Shaping a nanobody against a phage protein

The nanobody covers a patch of the target, a phage protein, where strands carrying aromatic side chains meet a helix and acidic loops. The patch offers rings to pack against, negative charges to pair with and exposed backbone for hydrogen bonds.

Target sequence: MVKIKREVEMTLPELIEWAWKNNVEGKTFYSNVDGGFVYFDIYQTVSVEHEIDKDETFTVEIEEEITEETKIPEMLEIFQDNDGTQWFGNSIEQVKDDFSKEFWLKDGDTMTLIWKDGELVGDE

Starting nanobody: QVQLQESGGGLVQAGGSLRLSCAASGSSISGLRAGWYRQAPGKQREFVAISKGSLISYAGSVKGRFTISRDNAKNTVYLQMNSLEPEDTAVYYCNVLLDGVFYWGQGTQVTVSA

A model of the two together, with the target as the first chain:
């Protein structure tokens, strides 16, 4: 399965919910705008230090498996005739048609095949 | 079946503008995938712009300078090219996808001089 890494901004409640669901332990997250921070210990208990406003965010790097609905920052579509098209911020579901042959994730100079012949890479 | 005819190419100085037209006959191209591609001498054909339903995309090298549009009443696709640079010199082709077949025009030459 191909996975994409991306940064997301989470409010305090979102961070706690995400961290507990993902079994985060022994890790500190710092607020994007202040010196406040959130610590998850090895038992996944949470400690919050300093005042944190309800709209403050924490930047979290997450890794997701790509689906056909995942919006891709930069994607190359290859047609059956081997011509290509570039897409920015679209999903495979939005773009694909019966003549789409391949979709590639472009990340700087790196190209990763993510979909071929109607299926995500790694599914069949 | 559809026939495509490009027009509007020519010689223009750097910084100038051109508007290409791709007139279709034989079938309506309303709602069809339509695109612009270009080929410079000694290079492979490359993507320029695409329109597919409400979706529009551009190659990174032309984004912000070129605009694809349609006039369904005239069965025509346009490419507005602004702030032209010598590296935009190429034969420009339009295509559409109809009933599983790509149809291409014969191309129109765009030459951008320094």
């Amino acid at each position: 399965m191909v996975k994409i890494k991306r940064e997301v901004e989470m409010t305090l409640p979102e961070l706690i919910e995400w961290a507990w669901k993902n079994n985060v332990e022994g890790k500190t997250f710092y607020s994007n705008v202040d010196g406040g921070f959130v610590y998850f210990d090895i038992y996944q208990t949470v400690s919050v230090e300093h005042e944190i406003d309800k709209d403050e965010t924490f930047t979290v790097e997450i890794e997701e498996e790509i689906t056909e609905e995942t919006k891709i920052p930069e994607m190359l579509e290859i047609f059956q005739d081997n011509d290509g098209t570039q897409w920015f911020g679209n999903s495979i579901e939005q773009v694909k048609d019966d003549f789409s042959k391949e979709f590639w994730l472009k990340d700087g100079d790196t190209m990763t095949l993510i979909w071929k012949d109607g299926e995500l890479v790694g599914d069949e | 079946q559809v026939q495509l005819q490009e027009s509007g190419g020519g010689l223009v100085q750097a910084g100038g503008s051109l508007r290409l037209s791709c007139a279709a006959s034989g079938s309506s191209i309303s709602g069809l995938r339509a695109g612009w591609y270009r080929q410079a001498p000694g290079k492979q054909r490359e993507f320029v712009a695409i329109s597919k339903g409400s979706l529009i995309s551009y190659a990174g090298s032309v984004k912000g300078r070129f605009t694809i549009s349609r006039d369904n009443a005239k069965n025509t696709v346009y490419l507005q090219m602004n702030s032209l640079e010598p590296e935009d010199t190429a034969v420009y082709y339009c295509n559409v996808l109809l009933d599983g077949v790509f149809y291409w025009g014969q191309g129109t030459q765009v030459t951008v001089s320094a």

Residues are numbered sequentially along each chain, not by an antibody scheme. All structures and verdicts on binding here come from computer prediction, and none is measured. Each step makes mutations in the parent, the best nanobody so far.

1. What does K52Y/L55I do in CDR2? It underperforms the parent badly in silico and has no reliable pose. Binder K52 forms a salt bridge with target D97 and hydrogen bonds to the backbone of V95 and K96, while binder L55 rests against target W87, Q94 and V95. Tyrosine removes the charge and isoleucine moves the branch toward the backbone, so either could be responsible.

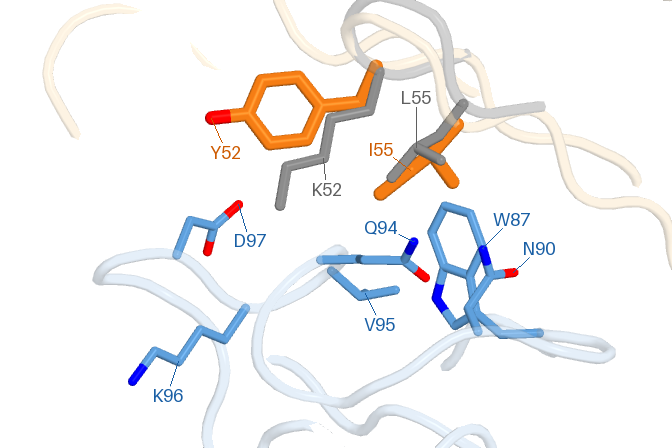
K52Y/L55I on the parent's pose near target W87, V95 and D97, with old side chains gray, new ones orange and target residues blue. Only one of the repeated predictions is pictured each time, with dashes for its possible hydrogen bonds; the description keeps to bonds found in a majority of the models.

2. How does Y58V/G100N, in CDR2 and CDR3, fare? It outperforms the parent in silico, and both mutations carry forward. Binder position 58 only grazes target Q86 and F88, before and after. Binder N100 brushes target D98 as well as F99, which the glycine already skims. Such faint contacts do not explain the gain.

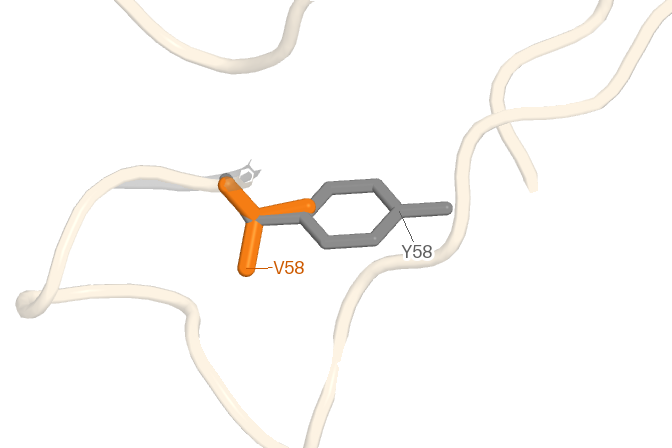
Y58V, with no target residue close enough to be drawn.

3. What follows from N100D/F102Y in CDR3? The variant underperforms in silico. Binder D100 lies against target D98, where like charges probably repel. Binder Y102 keeps target F99 but loses the phenylalanine's contacts with F79 and D81. Elsewhere, binder K52 gains packing with target W87, but binder R33 and Y37 lose hydrogen bonds to the target backbone, and binder R45 loses its salt bridge to target D83.

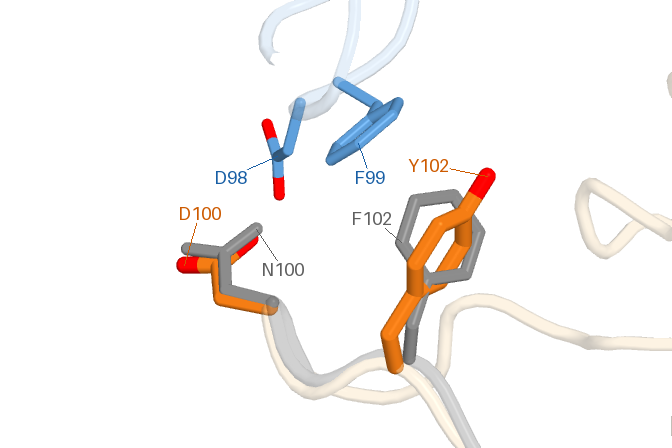
N100D/F102Y near target D98 and F99, with the parent laid onto the new pose.

4. How does L55H/L97Y compare with the parent? In silico it underperforms by a wide margin, with no trustworthy pose. Binder L55 covers target W87, Q94 and V95, and binder L97 in CDR3 meets target F99. These largely nonpolar sites may suit leucine better than more polar rings.

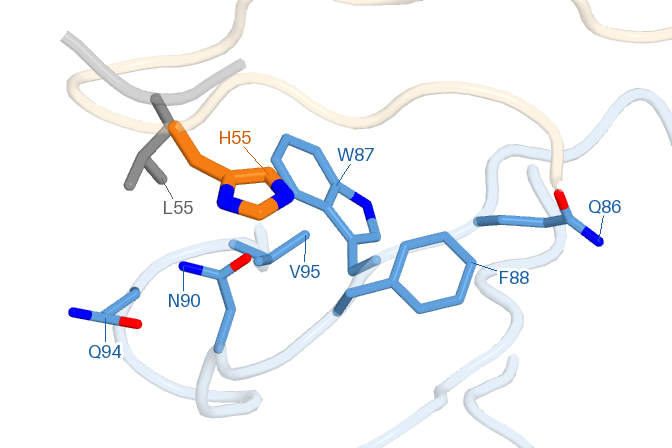
L55H on the parent's pose near target W87, Q94 and V95.

5. What happens with K52E/L97Y? It underperforms severely in silico and cannot be placed with confidence. Glutamate puts a negative charge where binder K52 pairs with target D97, which suggests repulsion. However, the tyrosine replacing binder L97 beside target F99 also appears in step 4 and may share the blame.

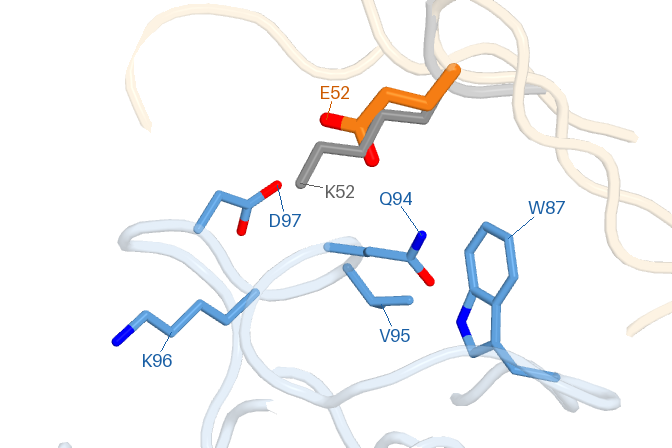
K52E on the parent's pose near target V95, K96 and D97.

6. What is the effect of L55T/L97W? The design greatly underperforms in silico, and its pose is uncertain. Threonine offers target W87 and V95 less nonpolar surface than binder L55 does, while tryptophan may be too bulky beside target F99. The effects cannot be separated.

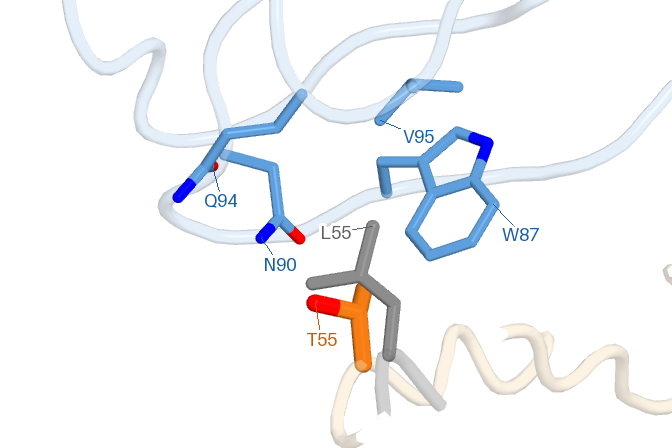
L55T on the parent's pose near target W87, Q94 and V95.

7. Where does L32N/L97I lead? It outperforms in silico and becomes the parent. Binder I97 keeps target F99 and also reaches F79, and framework W104 picks up contact with target D83. Binder position 32, in CDR1, has no lasting target contact in either form. Isoleucine plausibly fits the target's rings better, though L32N may contribute indirectly.

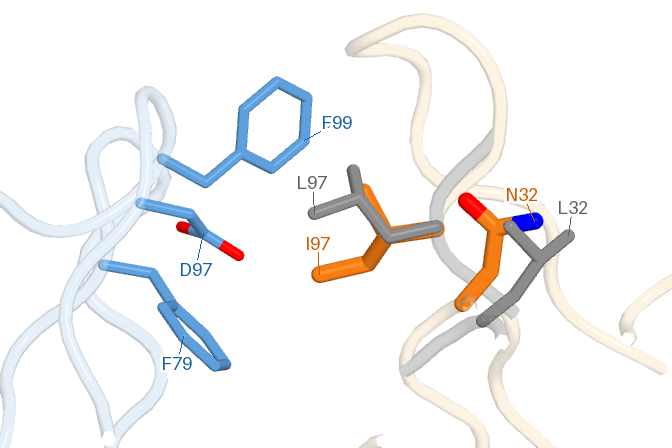
L32N/L97I with target F79, D97 and F99.

8. What comes of L55V/S57M in CDR2? It underperforms heavily in silico, leaving no dependable pose. Binder S57 hydrogen bonds to the backbone of target Q86 and sits against W87, where a long methionine with no hydroxyl may not fit. Valine may also fall short of target W87 and Q94, which binder L55 reaches.

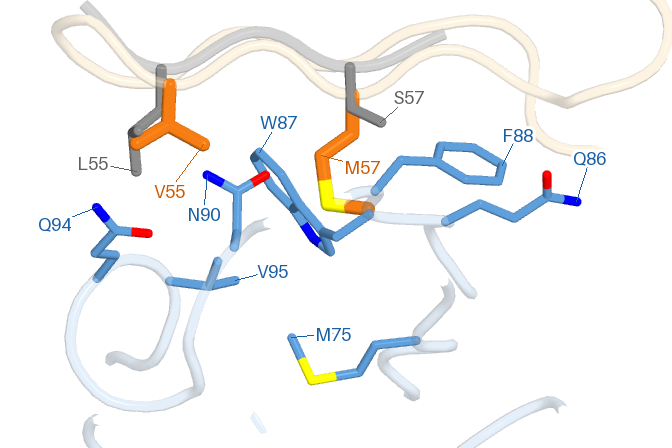
L55V/S57M on the parent's pose near target Q86, W87 and Q94.

9. How does the design respond to R33L/L55M? In silico it greatly underperforms, and no clear pose emerges. Binder R33, in CDR1, forms salt bridges with target E77 and D97, lies against F79, and hydrogen bonds to S100 and the V95 backbone. Leucine cannot supply those polar links, but methionine also reshapes the side chain facing target W87 and Q94, so the cause is unresolved.

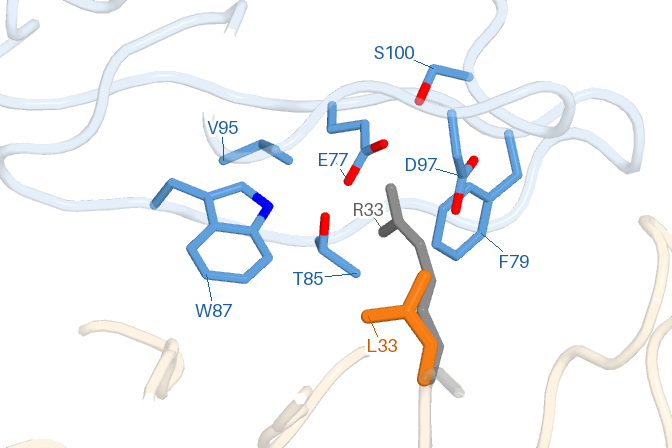
R33L on the parent's pose near target E77, F79, D97 and S100.

10. What about R33S/I56T? This pair outperforms the parent in silico and is kept. Binder S33 gives up the arginine's contacts and touches target F99, while binder position 56 still only skims target W87. Binder K52 loses its hydrogen bond to the target K96 backbone but gains a salt bridge to E77 and packing with F79 and W87. Small serine seems to let the lysine take over part of the arginine's role, which the leucine of step 9 might obstruct.

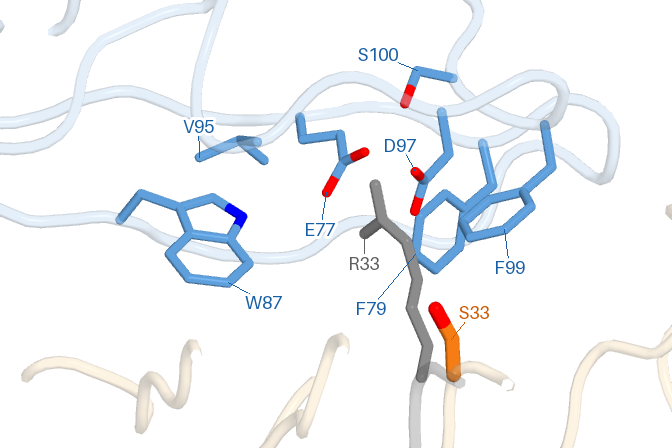
R33S with target E77, F79, D97 and F99.

11. What does S33E/I97P bring? It underperforms sharply in silico, without a credible pose. Binder S33 and I97 both touch target F99, and the isoleucine also meets F79. Glutamate may be repelled by nearby target D97, and proline may distort the CDR3 backbone.

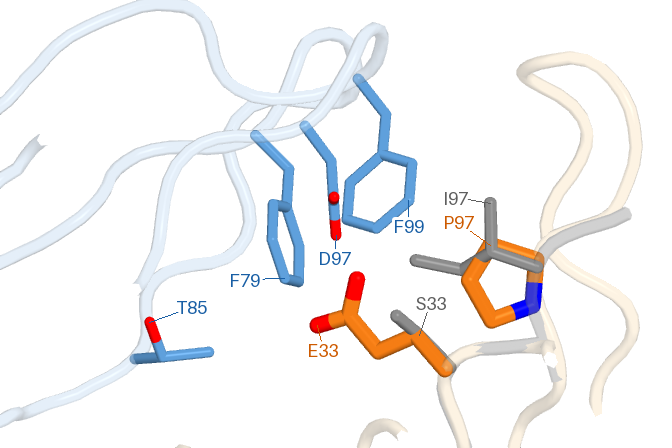
S33E/I97P on the parent's pose near target F79, D97 and F99.

12. How does I97V/F102Y turn out? By a large margin, it underperforms in silico. Both binder positions keep target F99 but lose F79, and Y102 also loses target D81. The interface shifts: binder S33 trades target F99 for a hydrogen bond to D97, binder Y37 moves its hydrogen bond from target G84 to D81, and binder F47 swaps target Q86 for F79. Together with step 3, this suggests that CDR3 contact with target F79 matters, though neither step isolates F102Y.

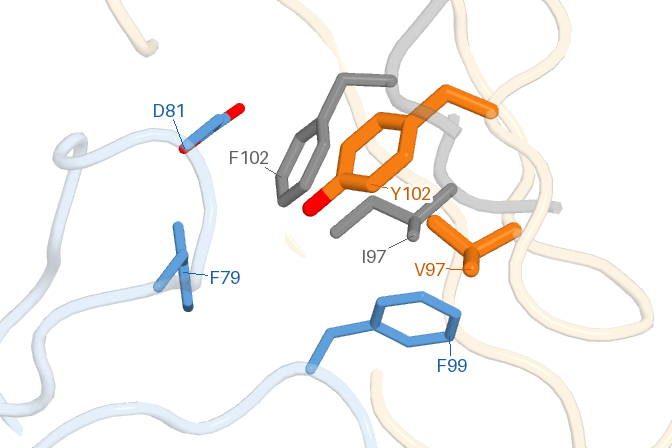
I97V/F102Y with target F79, D81 and F99.

13. What results from I50T/S57G in CDR2? The variant falls far short, underperforming in silico with no reliable placement. Binder I50 lies against target F79, T85 and W87, and binder S57 engages target Q86 and W87. Smaller residues at both positions probably leave this strand surface poorly covered.

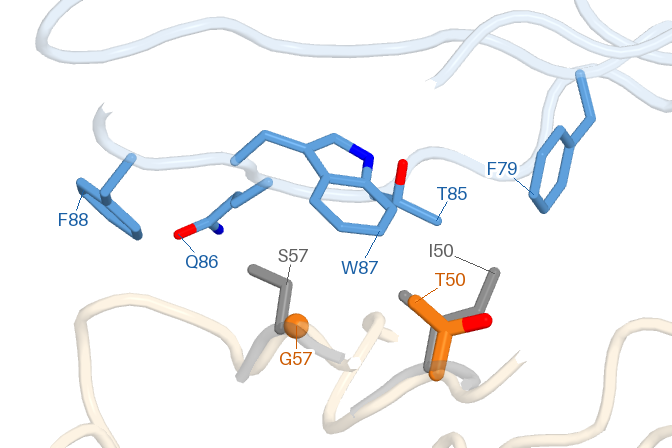
I50T/S57G on the parent's pose near target F79, T85, Q86 and W87.

14. What do the prolines of K52P/I97P do? The design underperforms drastically in silico, and its pose is unresolved. Proline cannot replace the salt bridges from binder K52 to target E77 and D97, or its reach across F79, W87, V95 and F99. The packing of binder I97 is also at risk, and either proline could bend its loop.

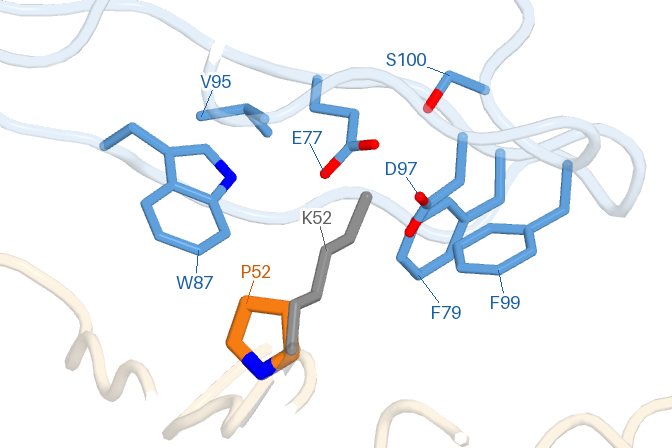
K52P on the parent's pose near target E77, W87 and D97.

15. How does S33E/T56V do? It strongly underperforms in silico and yields no convincing pose. Binder T56 hardly meets target W87, so suspicion falls on the glutamate replacing binder S33 beside target F99. As in step 11, it brings negative charge toward an acidic patch.

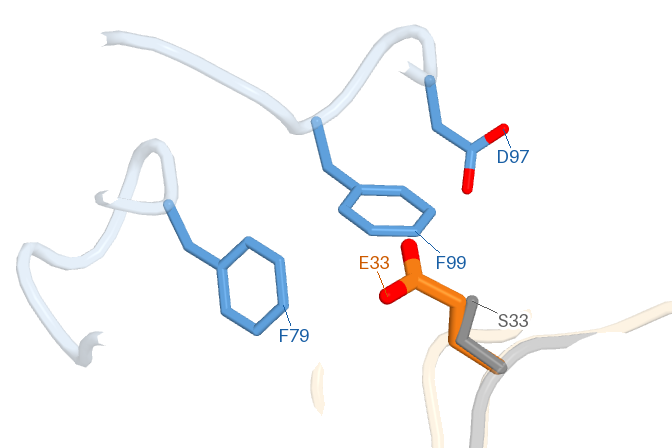
S33E on the parent's pose near target F79, D97 and F99.

16. What is the outcome of S33V/V58R? In silico it underperforms by a long way, with no settled pose. Branched valine may crowd the space near target F99 that serine seems to leave for binder K52. Binder V58 only brushes target Q86 and F88, but a long, charged arginine there could also be disruptive.

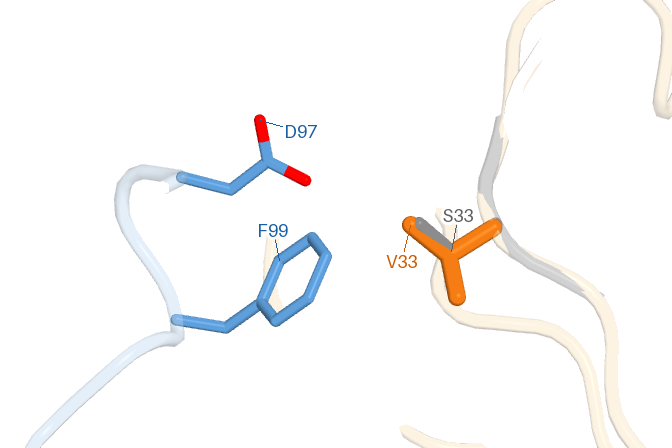
S33V on the parent's pose near target D97 and F99.

17. Where does S57E/N100G leave the design? It underperforms the parent severely in silico and cannot be positioned reliably. Glycine removes the binder side chain that rests on target D98, yet the starting design has a defined pose with that glycine. The likelier cause is glutamate, which may be too large where binder S57 meets target W87 and the Q86 backbone.

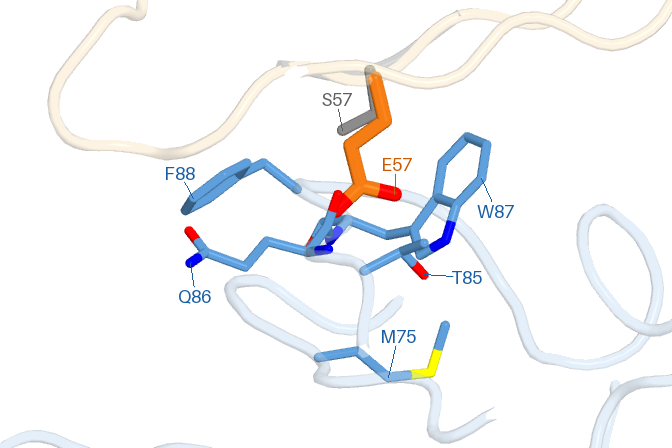
S57E on the parent's pose near target Q86, W87 and F88.

18. How does S57T/F102W compare? It greatly underperforms in silico, with no dependable pose. Threonine keeps a hydroxyl but adds a methyl beside target Q86 and W87. Tryptophan enlarges the binder ring that fits against target F79, D81 and F99. Either site may lack the room.

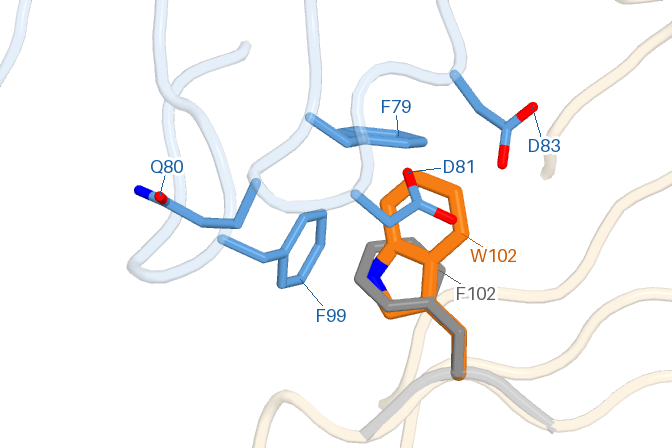
F102W on the parent's pose near target F79, D81 and F99.

The best design comes from step 10 and carries L32N/R33S/I56T/Y58V/L97I/G100N. It far outperforms the starting nanobody in silico, and its interface is predicted with moderate confidence.

Final nanobody: QVQLQESGGGLVQAGGSLRLSCAASGSSISGNSAGWYRQAPGKQREFVAISKGSLTSVAGSVKGRFTISRDNAKNTVYLQMNSLEPEDTAVYYCNVILDNVFYWGQGTQVTVSA

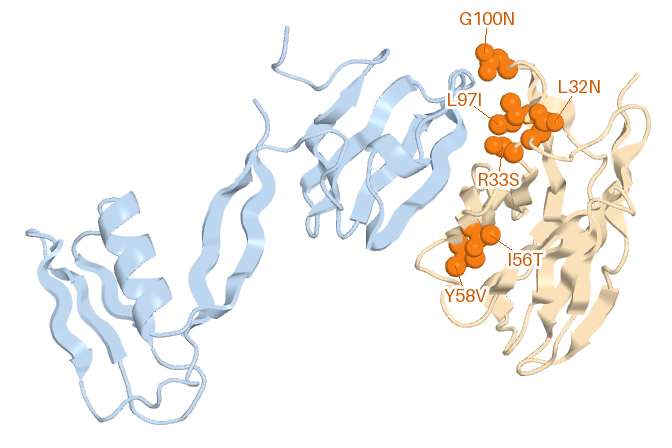
The final complex, with the target pale blue, the binder pale orange and side chains that differ from the start as orange spheres.

The predictions favor a binder that covers target F79, W87 and F99 with closely fitting nonpolar side chains, here binder I50, L55, I97 and F102. They favor lysine at binder position 52 to pair with target E77 and D97, a small serine at 33 beside it, and another serine at 57 against the target Q86 backbone. The untested framework contacts complete the interface: binder Y37, F47, R45, G60 and W104 line target D83 to Q86, with R45 supplying a salt bridge.

Because mutations come in pairs, each single preference is an inference. With that caution, the predictions argue against acidic residues at binder positions 33, 52 and 100, prolines at 52 and 97, large rings or a shorter side chain at 97, and even modest changes to I50, L55, S57 or F102.